# Designing a nanobody against an AlpA family phage regulatory protein

The target is an AlpA family phage regulatory protein from Burkholderiales.

Target sequence: MPANGVFIRRYLRPKVAAKKLGIADSTLWLKIKTDPDFPQPIKIGPNTTVLIEDEIDHYVSTRSREAR

Starting nanobody, numbered sequentially along the chain: DVQLVESGGGLVQPGGSLRLSCAASGRIFSDTVMGWFRQAPGKAREFVVAIVGNVIQYDAVSLEGRFTISRDNAKNTVYLQINSLRPEDTAVYYCASLQDEDVFVMSSPSDVDYWGQGTLVTVSS

The predicted pose of the binder on its target:
């Protein structure tokens, strides 16, 4: 990715992120709380907490062995 | 429903500046995705810049530092400050909003739920 290119970020509601990962909502929140490598949510408005899709995709790609 | 009304377009000299406004009414929230697109004659409508909640998304046009988006949530208004205007900036500028509650992104016309009527910016020699 170019350092100052035209990169647009997709922000996902937690439920959408969980569906993308194929996990339950509760499992998503557990990973947020307990896994230091899991993407951390950001708040983009008073009632809007989201995850960055690129970070989710990166997380998946670096865990191809499915460590337990 | 949402209504978007742009203003501030006009005829300017190269090197000049304009500030476009988009007054929004209806079901608009502080985290509603708002943005600007433009369409030059004979070209596709292209993304310029958007604000997603309190985060700004940029395209290459805005990365030259000439385009700045800002938002006044109390007035439900977004602004586009355009500096150092060039003849290639001549276009109709459209305000856009996305009402999606699940995925927040604005980068193409297919992402847009509501459009304004457009305001013409002409940069002459």
């Amino acid at each position: 990715m170019p350092a100052n290119g035209v990169f647009i970020r997709r922000y996902l509601r937690p439920k959408v992120a969980a569906k993308k990962l194929g996990i339950a909502d509760s499992t998503l929140w557990l990973k947020i709380k307990t896994d230091p490598d899991f993407p951390q949510p950001i708040k983009i408005g008073p009632n809007t907490t989201v995850l960055i899709e690129d970070e989710i995709d990166h997380y998946v790609s670096t865990r191809s062995r499915e460590a337990r | 429903d949402v209504q978007l009304v742009e203003s501030g377009g006009g005829l300017v000299q190269p090197g000049g500046s304009l500030r476009l406004s988009c007054a929004a009414s209806g079901r608009i929230f502080s985290d509603t995705v708002m943005g600007w697109f433009r369409q030059a004659p004979g070209k596709a409508r292209e993304f310029v810049v958007a604000i997603v909640g309190n985060v700004i998304q940029y395209d290459a046009v805005s990365l030259e530092g000439r385009f700045t988006i800002s938002r006044d949530n109390a007035k439900n208004t977004v602004y586009l400050q355009i500096n150092s205007l060039r003849p290639e900036d001549t276009a109709v500028y459209y305000c856009a909003s996305l009402q999606d509650e699940d995925v927040f992104v604005m980068s193409s016309p297919s992402d847009v739920d509501y459009w304004g009527q457009g305001t013409l910016v002409t940069v002459s020699s």

Every structure and binding effect described here is a computer prediction, not a measurement.

## The middle of CDR3 and position 53

What does F104R, in the binder's CDR3, do to the starting design? It brings a large predicted loss. In the parent, meaning the best design so far, Phe104 rests against the target's Tyr11, Thr48 and Val50 and forms a backbone-to-backbone hydrogen bond with Tyr11. The arginine variant cannot be placed reliably on the target. A flexible, charged side chain is probably a poor substitute for a flat ring on this largely nonpolar patch.

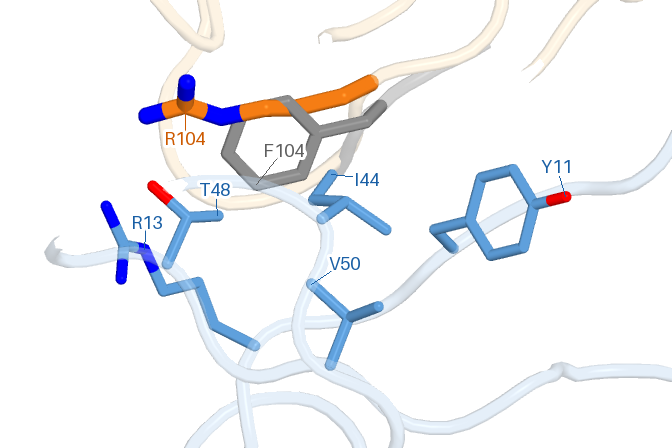
F104R, laid onto the parent's pose, near the target's Tyr11, Thr48 and Val50, with the old side chain gray, the new one orange and target residues blue. These views use one predicted model apiece and draw its polar contacts as dashes; the description keeps to bonds found in a majority of the models.

How does the binder fare with G53V in CDR2 and V103L in CDR3? It is predicted to bind worse. The parent's Gly53 only grazes the target's Ile44, while Val103 sits against the target's Leu12. Both mutations add bulk, and valine also restricts the backbone more than glycine does. Either could interfere, but the variant's pose is too uncertain to say which.

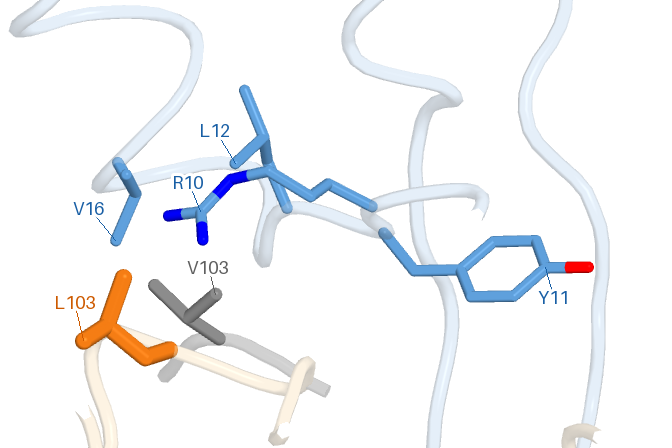
V103L beside the target's Arg10, Tyr11, Leu12 and Val16.

What if G53E is combined with F104I? The pair ranks far worse, again without a dependable pose. Isoleucine keeps binder position 104 hydrophobic but lacks the broad ring that meets the target's Tyr11, and glutamate puts a charge near the target's Ile44. The two effects cannot be separated, and the starting design remains the parent.

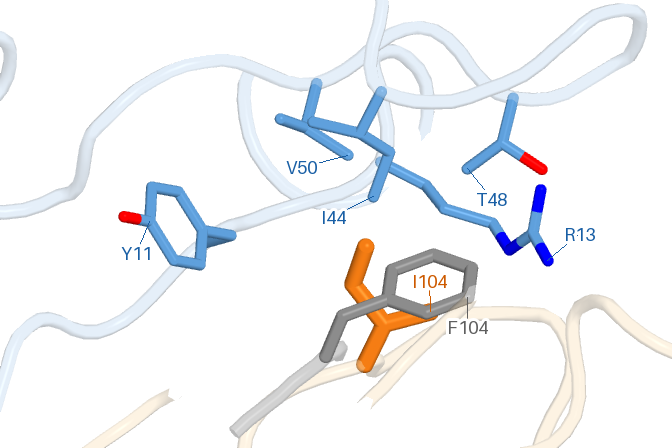
F104I among the target's Tyr11, Ile44, Thr48 and Val50.

## CDR1 and CDR2 along the target's strands

What follows from D31Q in CDR1? This variant is predicted to bind better and becomes the parent. The binder's Asp31 touches the target's Thr48 and hydrogen-bonds to it. Gln31 gives up that bond but lies against both Thr48 and Ile44. CDR2 gains contacts too: Val52 with the target's Ile44, Ile56 with its Ile42, and Tyr58 with its Tyr11. A neutral side chain may suit this partly nonpolar edge better than a charged one.

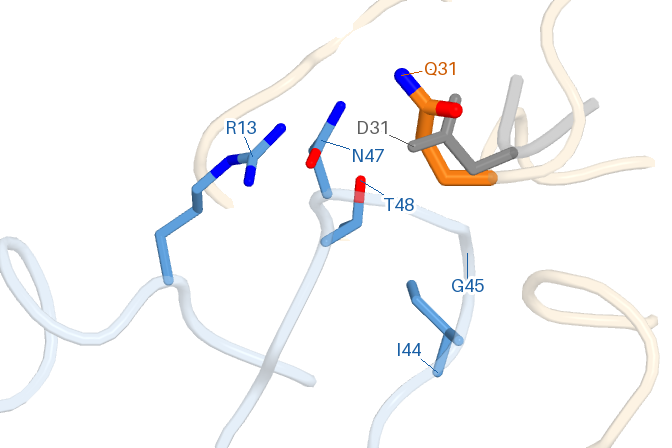
D31Q near the target's Ile44, Gly45, Asn47 and Thr48.

How do V52I and N54Y, both in CDR2, compare with this parent? Together they give a predicted gain, and both are carried forward. The binder's Asn54 only brushes the target's Ile44, whereas Tyr54 spreads over Lys43, Ile44, Gly45 and Pro46 and makes a backbone hydrogen bond with Ile44. Ile52 keeps valine's contact with the target's Tyr11 but not the one with Ile44.

Nearby, the binder's Val55 reaches the target's Tyr11, and Gln57 meets the target's Ile8 and hydrogen-bonds to the backbone of its Arg9. The binder's Ile56 loses contacts, and Gln31 leaves Ile44. A ring covering the end of the target's strand is a plausible source of the gain, though neither mutation is tested alone.

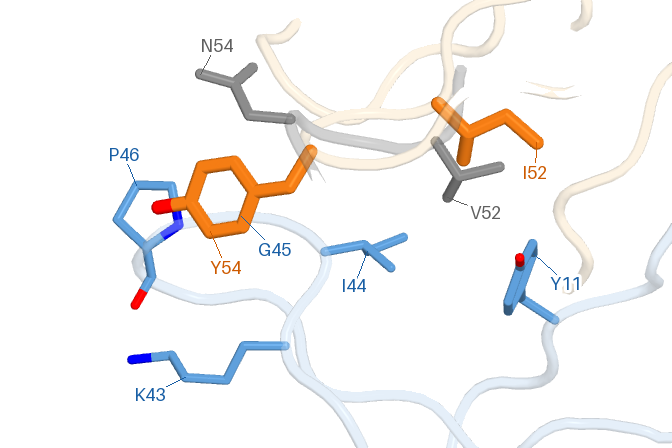
N54Y and V52I with the target's Tyr11 and Lys43 through Pro46.

## The flanks of CDR3 and position 31

What is the effect of E101D with V105T in CDR3? The combination is predicted to be neutral, so the parent stays. The binder's Asp101 keeps the hydrogen bond from its backbone to the target's Arg13. Thr105, similar in shape to valine, still lies against the target's Arg10 and adds a hydrogen bond to the backbone of Arg9. The binder's Phe104 gains contact with the target's Thr48, while Val55 loses Ile44. An added hydrogen bond need not improve the overall prediction.

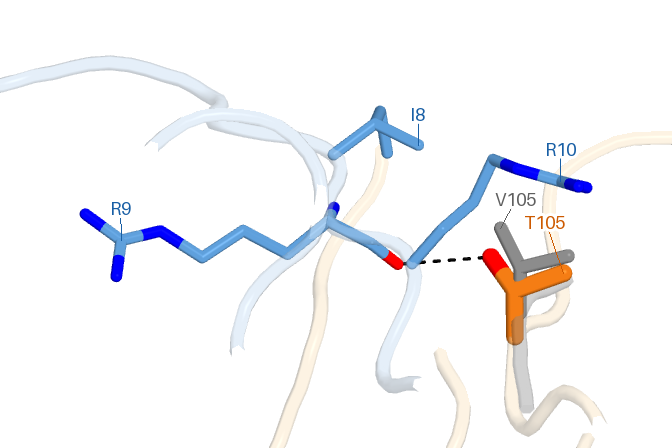
V105T next to the target's Ile8, Arg9 and Arg10.

What happens when Q31D restores the original CDR1 residue? The variant underperforms in silico. Where the binder's Gln31 simply touches the target's Thr48, Asp31 also touches Gly45 and hydrogen-bonds to Thr48 and to the backbones of Asn47 and Thr48. CDR3 even adds contacts with the target's Arg13 and Thr48, so the contacts do not explain the loss. Stripping water from a carboxylate may cost more than these bonds repay, which would also fit the earlier result for D31Q. Gln31 stays.

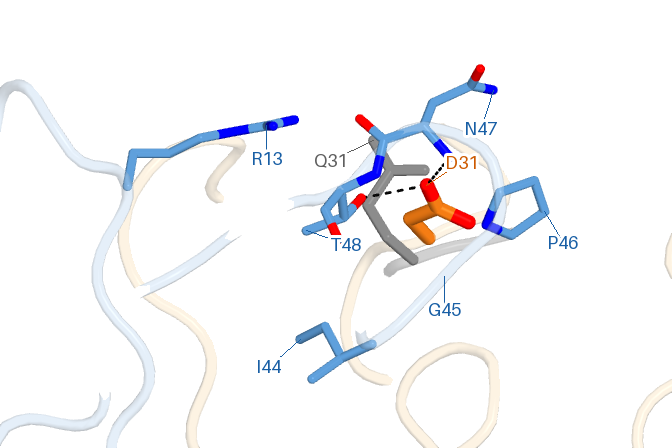
Q31D beside the target's Gly45, Pro46, Asn47 and Thr48.

How does the binder respond to T32S in CDR1 with E101D and D102E in CDR3? It is predicted to bind far worse. Binder position 32 has no lasting target contact as either residue, and Asp101 keeps its backbone bond to the target's Arg13. Glu102 retains Asp102's backbone bond with Arg13 and its contact with the target's Val16, but here loses the salt bridge to Lys15.

CDR2 also rearranges: Val55 leaves the target's Tyr11 and Gln57 leaves its Ile8 and Arg9, while Ile56 meets Tyr11 and Ile44. The lost interactions may account for the drop, but no single mutation can be blamed.

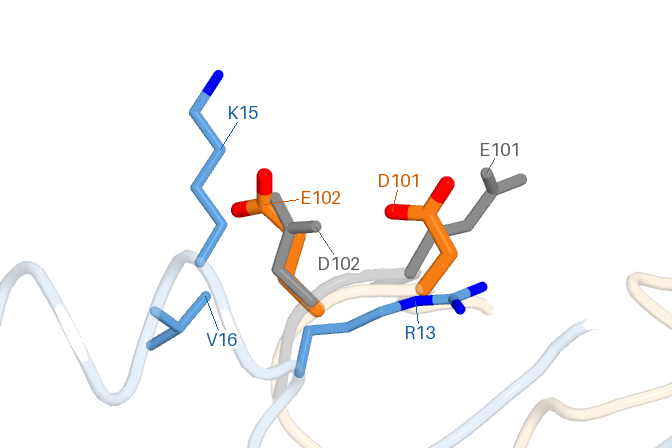
D102E and E101D with the target's Arg13, Lys15 and Val16.

## CDR2 and the rim of the interface

What comes of S30F, Y58R and M106P, one in each CDR? They bring a large predicted loss. All three binder positions are peripheral in the parent: Ser30 skims the target's Pro46, and Tyr58 and Met106 skim its Ile8. No trustworthy pose emerges for the variant. Proline might distort CDR3, or phenylalanine might crowd the rim, but both are conjectures.

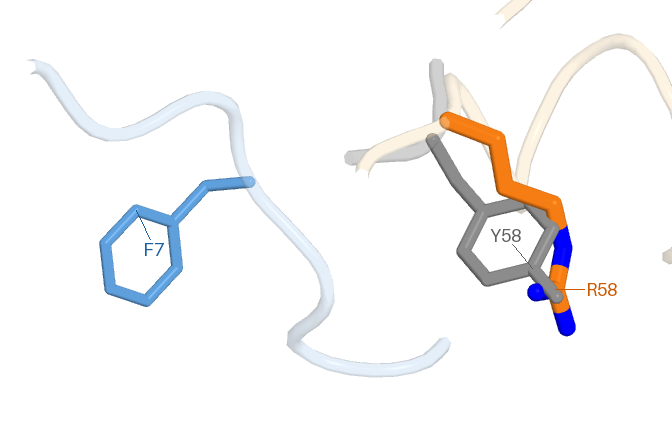
Y58R near the target's Phe7.

Does V55L in CDR2 change the picture? It ranks about the same, and valine is retained. The binder's Leu55 touches the target's Tyr11 and Ile44, just as Val55 does. The site seems to accept either aliphatic side chain without rewarding the extra carbon.

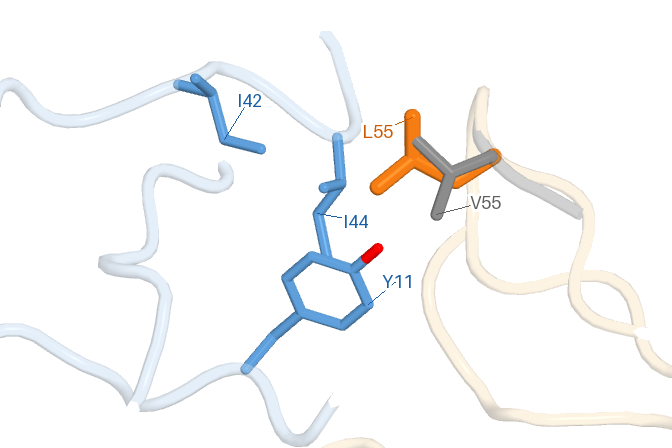
V55L near the target's Tyr11, Ile42 and Ile44.

What about Y54D and Y58E, which put acids into CDR2? The pair is predicted to be deleterious. The binder's Asp54 preserves the backbone bond with the target's Ile44 but gives up tyrosine's coverage of Lys43 through Pro46. Glu58, replacing a tyrosine that hardly reaches the target's Ile8, hydrogen-bonds to its Tyr11. The binder's Val55 loses Tyr11 and Gln57 loses Ile8 and Arg9, while Ile56 picks up Tyr11 and Ile44. The result is consistent with the ring at position 54 mattering, without isolating it.

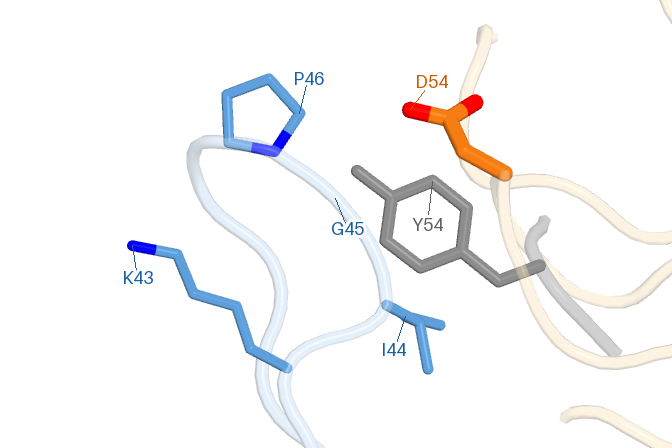
Y54D beside the target's Lys43, Ile44, Gly45 and Pro46.

How does I52V with Q57Y, also in CDR2, perform? It ranks far worse, and its placement is uncertain. In the parent, Ile52 contacts the target's Tyr11, while Gln57 touches the target's Ile8 and bonds to the backbone of Arg9. Earlier designs accommodate Val52, so suspicion falls more on Tyr57, which is bulkier and lacks glutamine's amide. That remains an inference.

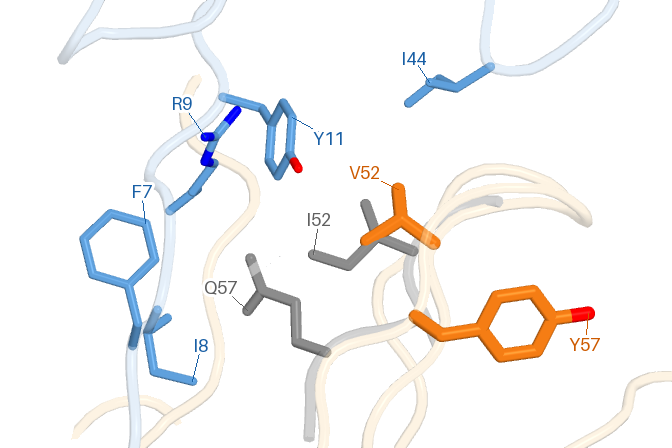
I52V and Q57Y with the target's Ile8, Arg9, Tyr11 and Ile44.

## The acidic stretch of CDR3 and its surroundings

What does D102S do on its own? It is predicted to bind worse. The binder's Ser102 keeps the backbone bond with the target's Arg13 but loses aspartate's salt bridge to Lys15 and its contact with Val16, both in a target helix. Phe104 gains contact with the target's Thr48, apparently too little to compensate. A small, neutral side chain seems to lack the charge and reach this helix favors.

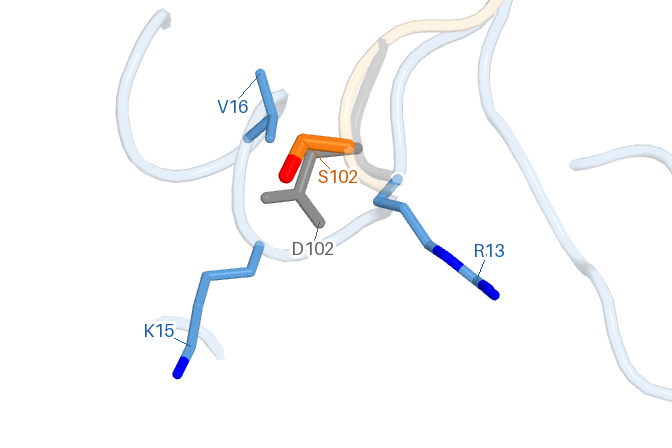
D102S facing the target's Arg13, Lys15 and Val16.

And if D102S is joined by S30Y and E101L? The variant shows a large predicted loss and yields no reliable pose. It removes both binder acids near the target's Arg13 and Lys15 and places a ring at position 30, near the target's Pro46. Since D102S alone costs less, one or both of its companions probably add to the damage.

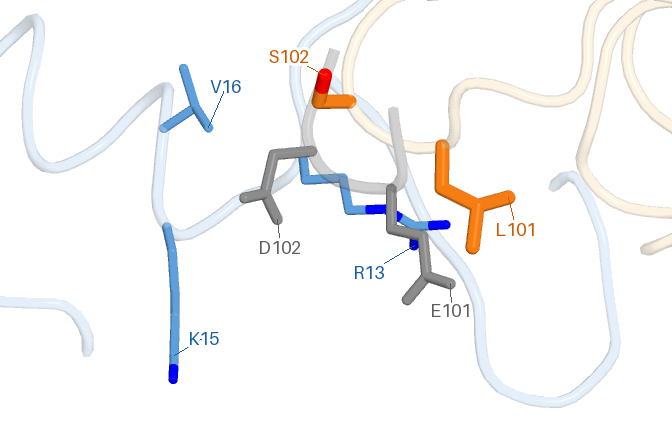
D102S and E101L near the target's Arg13, Lys15 and Val16.

What results from combining Y58R, D102E and V105T? This variant outperforms the parent in silico and replaces it. The binder's Glu102 holds the salt bridge to the target's Lys15, along with the Val16 contact and the backbone bond to Arg13. Thr105 stays against the target's Arg10 and again bonds to the backbone of Arg9, and Phe104 gains the target's Thr48. Arg58 only grazes the target's Val6 and Ile8.

Each mutation has already appeared in a neutral or much poorer variant, so its companions matter and none earns sole credit. Glutamate at 102, for instance, makes the salt bridge here but not alongside T32S and E101D.

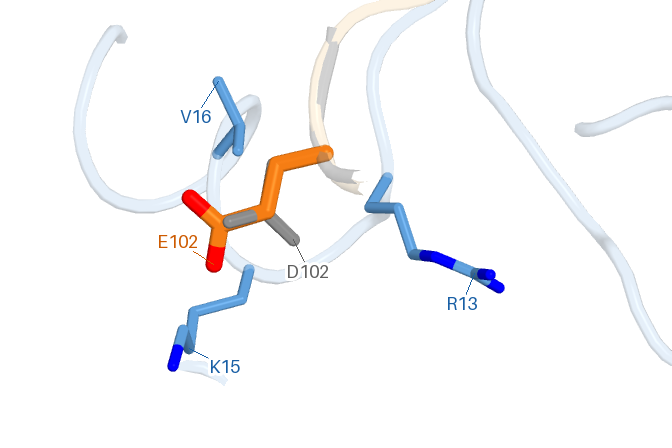
D102E with the target's Arg13, Lys15 and Val16.

How do Q31N, E101K and F104W affect this parent? The variant is predicted to bind far worse. The binder's Asn31 trades glutamine's packing against the target's Thr48 for a hydrogen bond. Trp104 keeps phenylalanine's contacts with the target's Tyr11, Arg13, Ile44, Thr48 and Val50. Lys101, however, loses glutamate's salt bridge and backbone bond to Arg13.

The binder's Glu102 also loses its backbone bond with Arg13, although it gains a salt bridge to the target's Lys19 and Val103 reaches the target's Arg10. Repulsion between Lys101 and Arg13 is a likely contributor, but the other mutations cannot be cleared.

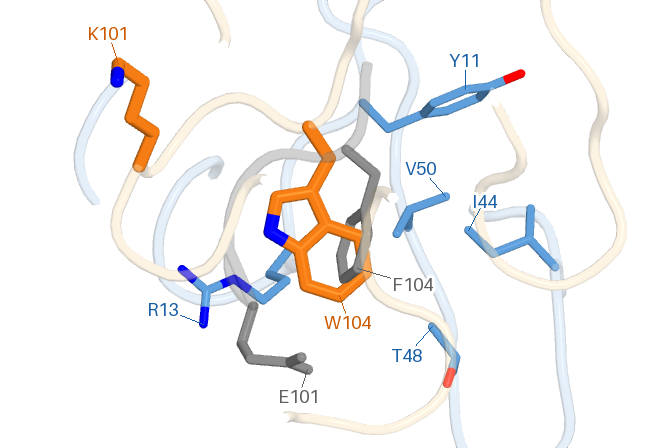
F104W and E101K among the target's Tyr11, Arg13, Ile44, Thr48 and Val50.

## The interface as a whole

The best design carries D31Q, V52I, N54Y, Y58R, D102E and V105T. It is predicted to bind far better than the starting nanobody, with a confidently modelled interface.

Final sequence: DVQLVESGGGLVQPGGSLRLSCAASGRIFSQTVMGWFRQAPGKAREFVVAIIGYVIQRDAVSLEGRFTISRDNAKNTVYLQINSLRPEDTAVYYCASLQDEEVFTMSSPSDVDYWGQGTLVTVSS

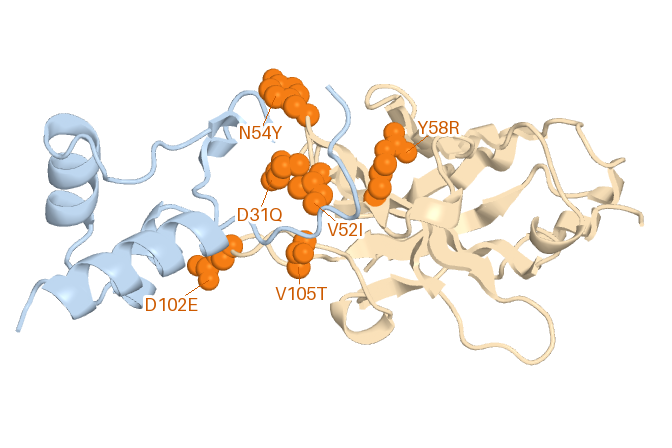
The final complex, with the target pale blue, the binder pale orange and side chains that differ from the start as orange spheres.

The predictions favor a CDR3 that follows the target from Arg9 to Arg13 through backbone hydrogen bonds. At its centre, the binder's Phe104 fills the patch around the target's Tyr11, Ile44, Thr48 and Val50, flanked by Val103 on Leu12 and Thr105 on Arg10. Acids at binder positions 101 and 102 complement the target's Arg13 and Lys15.

In CDR2, they favor aliphatic residues at 52 and 55 against the target's Tyr11, a tyrosine at 54 over its Lys43 to Pro46, and glutamine at 57 beside its Ile8 and Arg9. In CDR1, glutamine at 31 is preferred to aspartate, despite making fewer hydrogen bonds.

The clearest mutations to avoid, each tested alone, are arginine at binder position 104, serine at 102 and aspartate at 31. Replacing Gly53, putting rings at 30 or 57, removing the acid at 101 and introducing proline at 106 also accompany predicted losses, though only in combination with other mutations.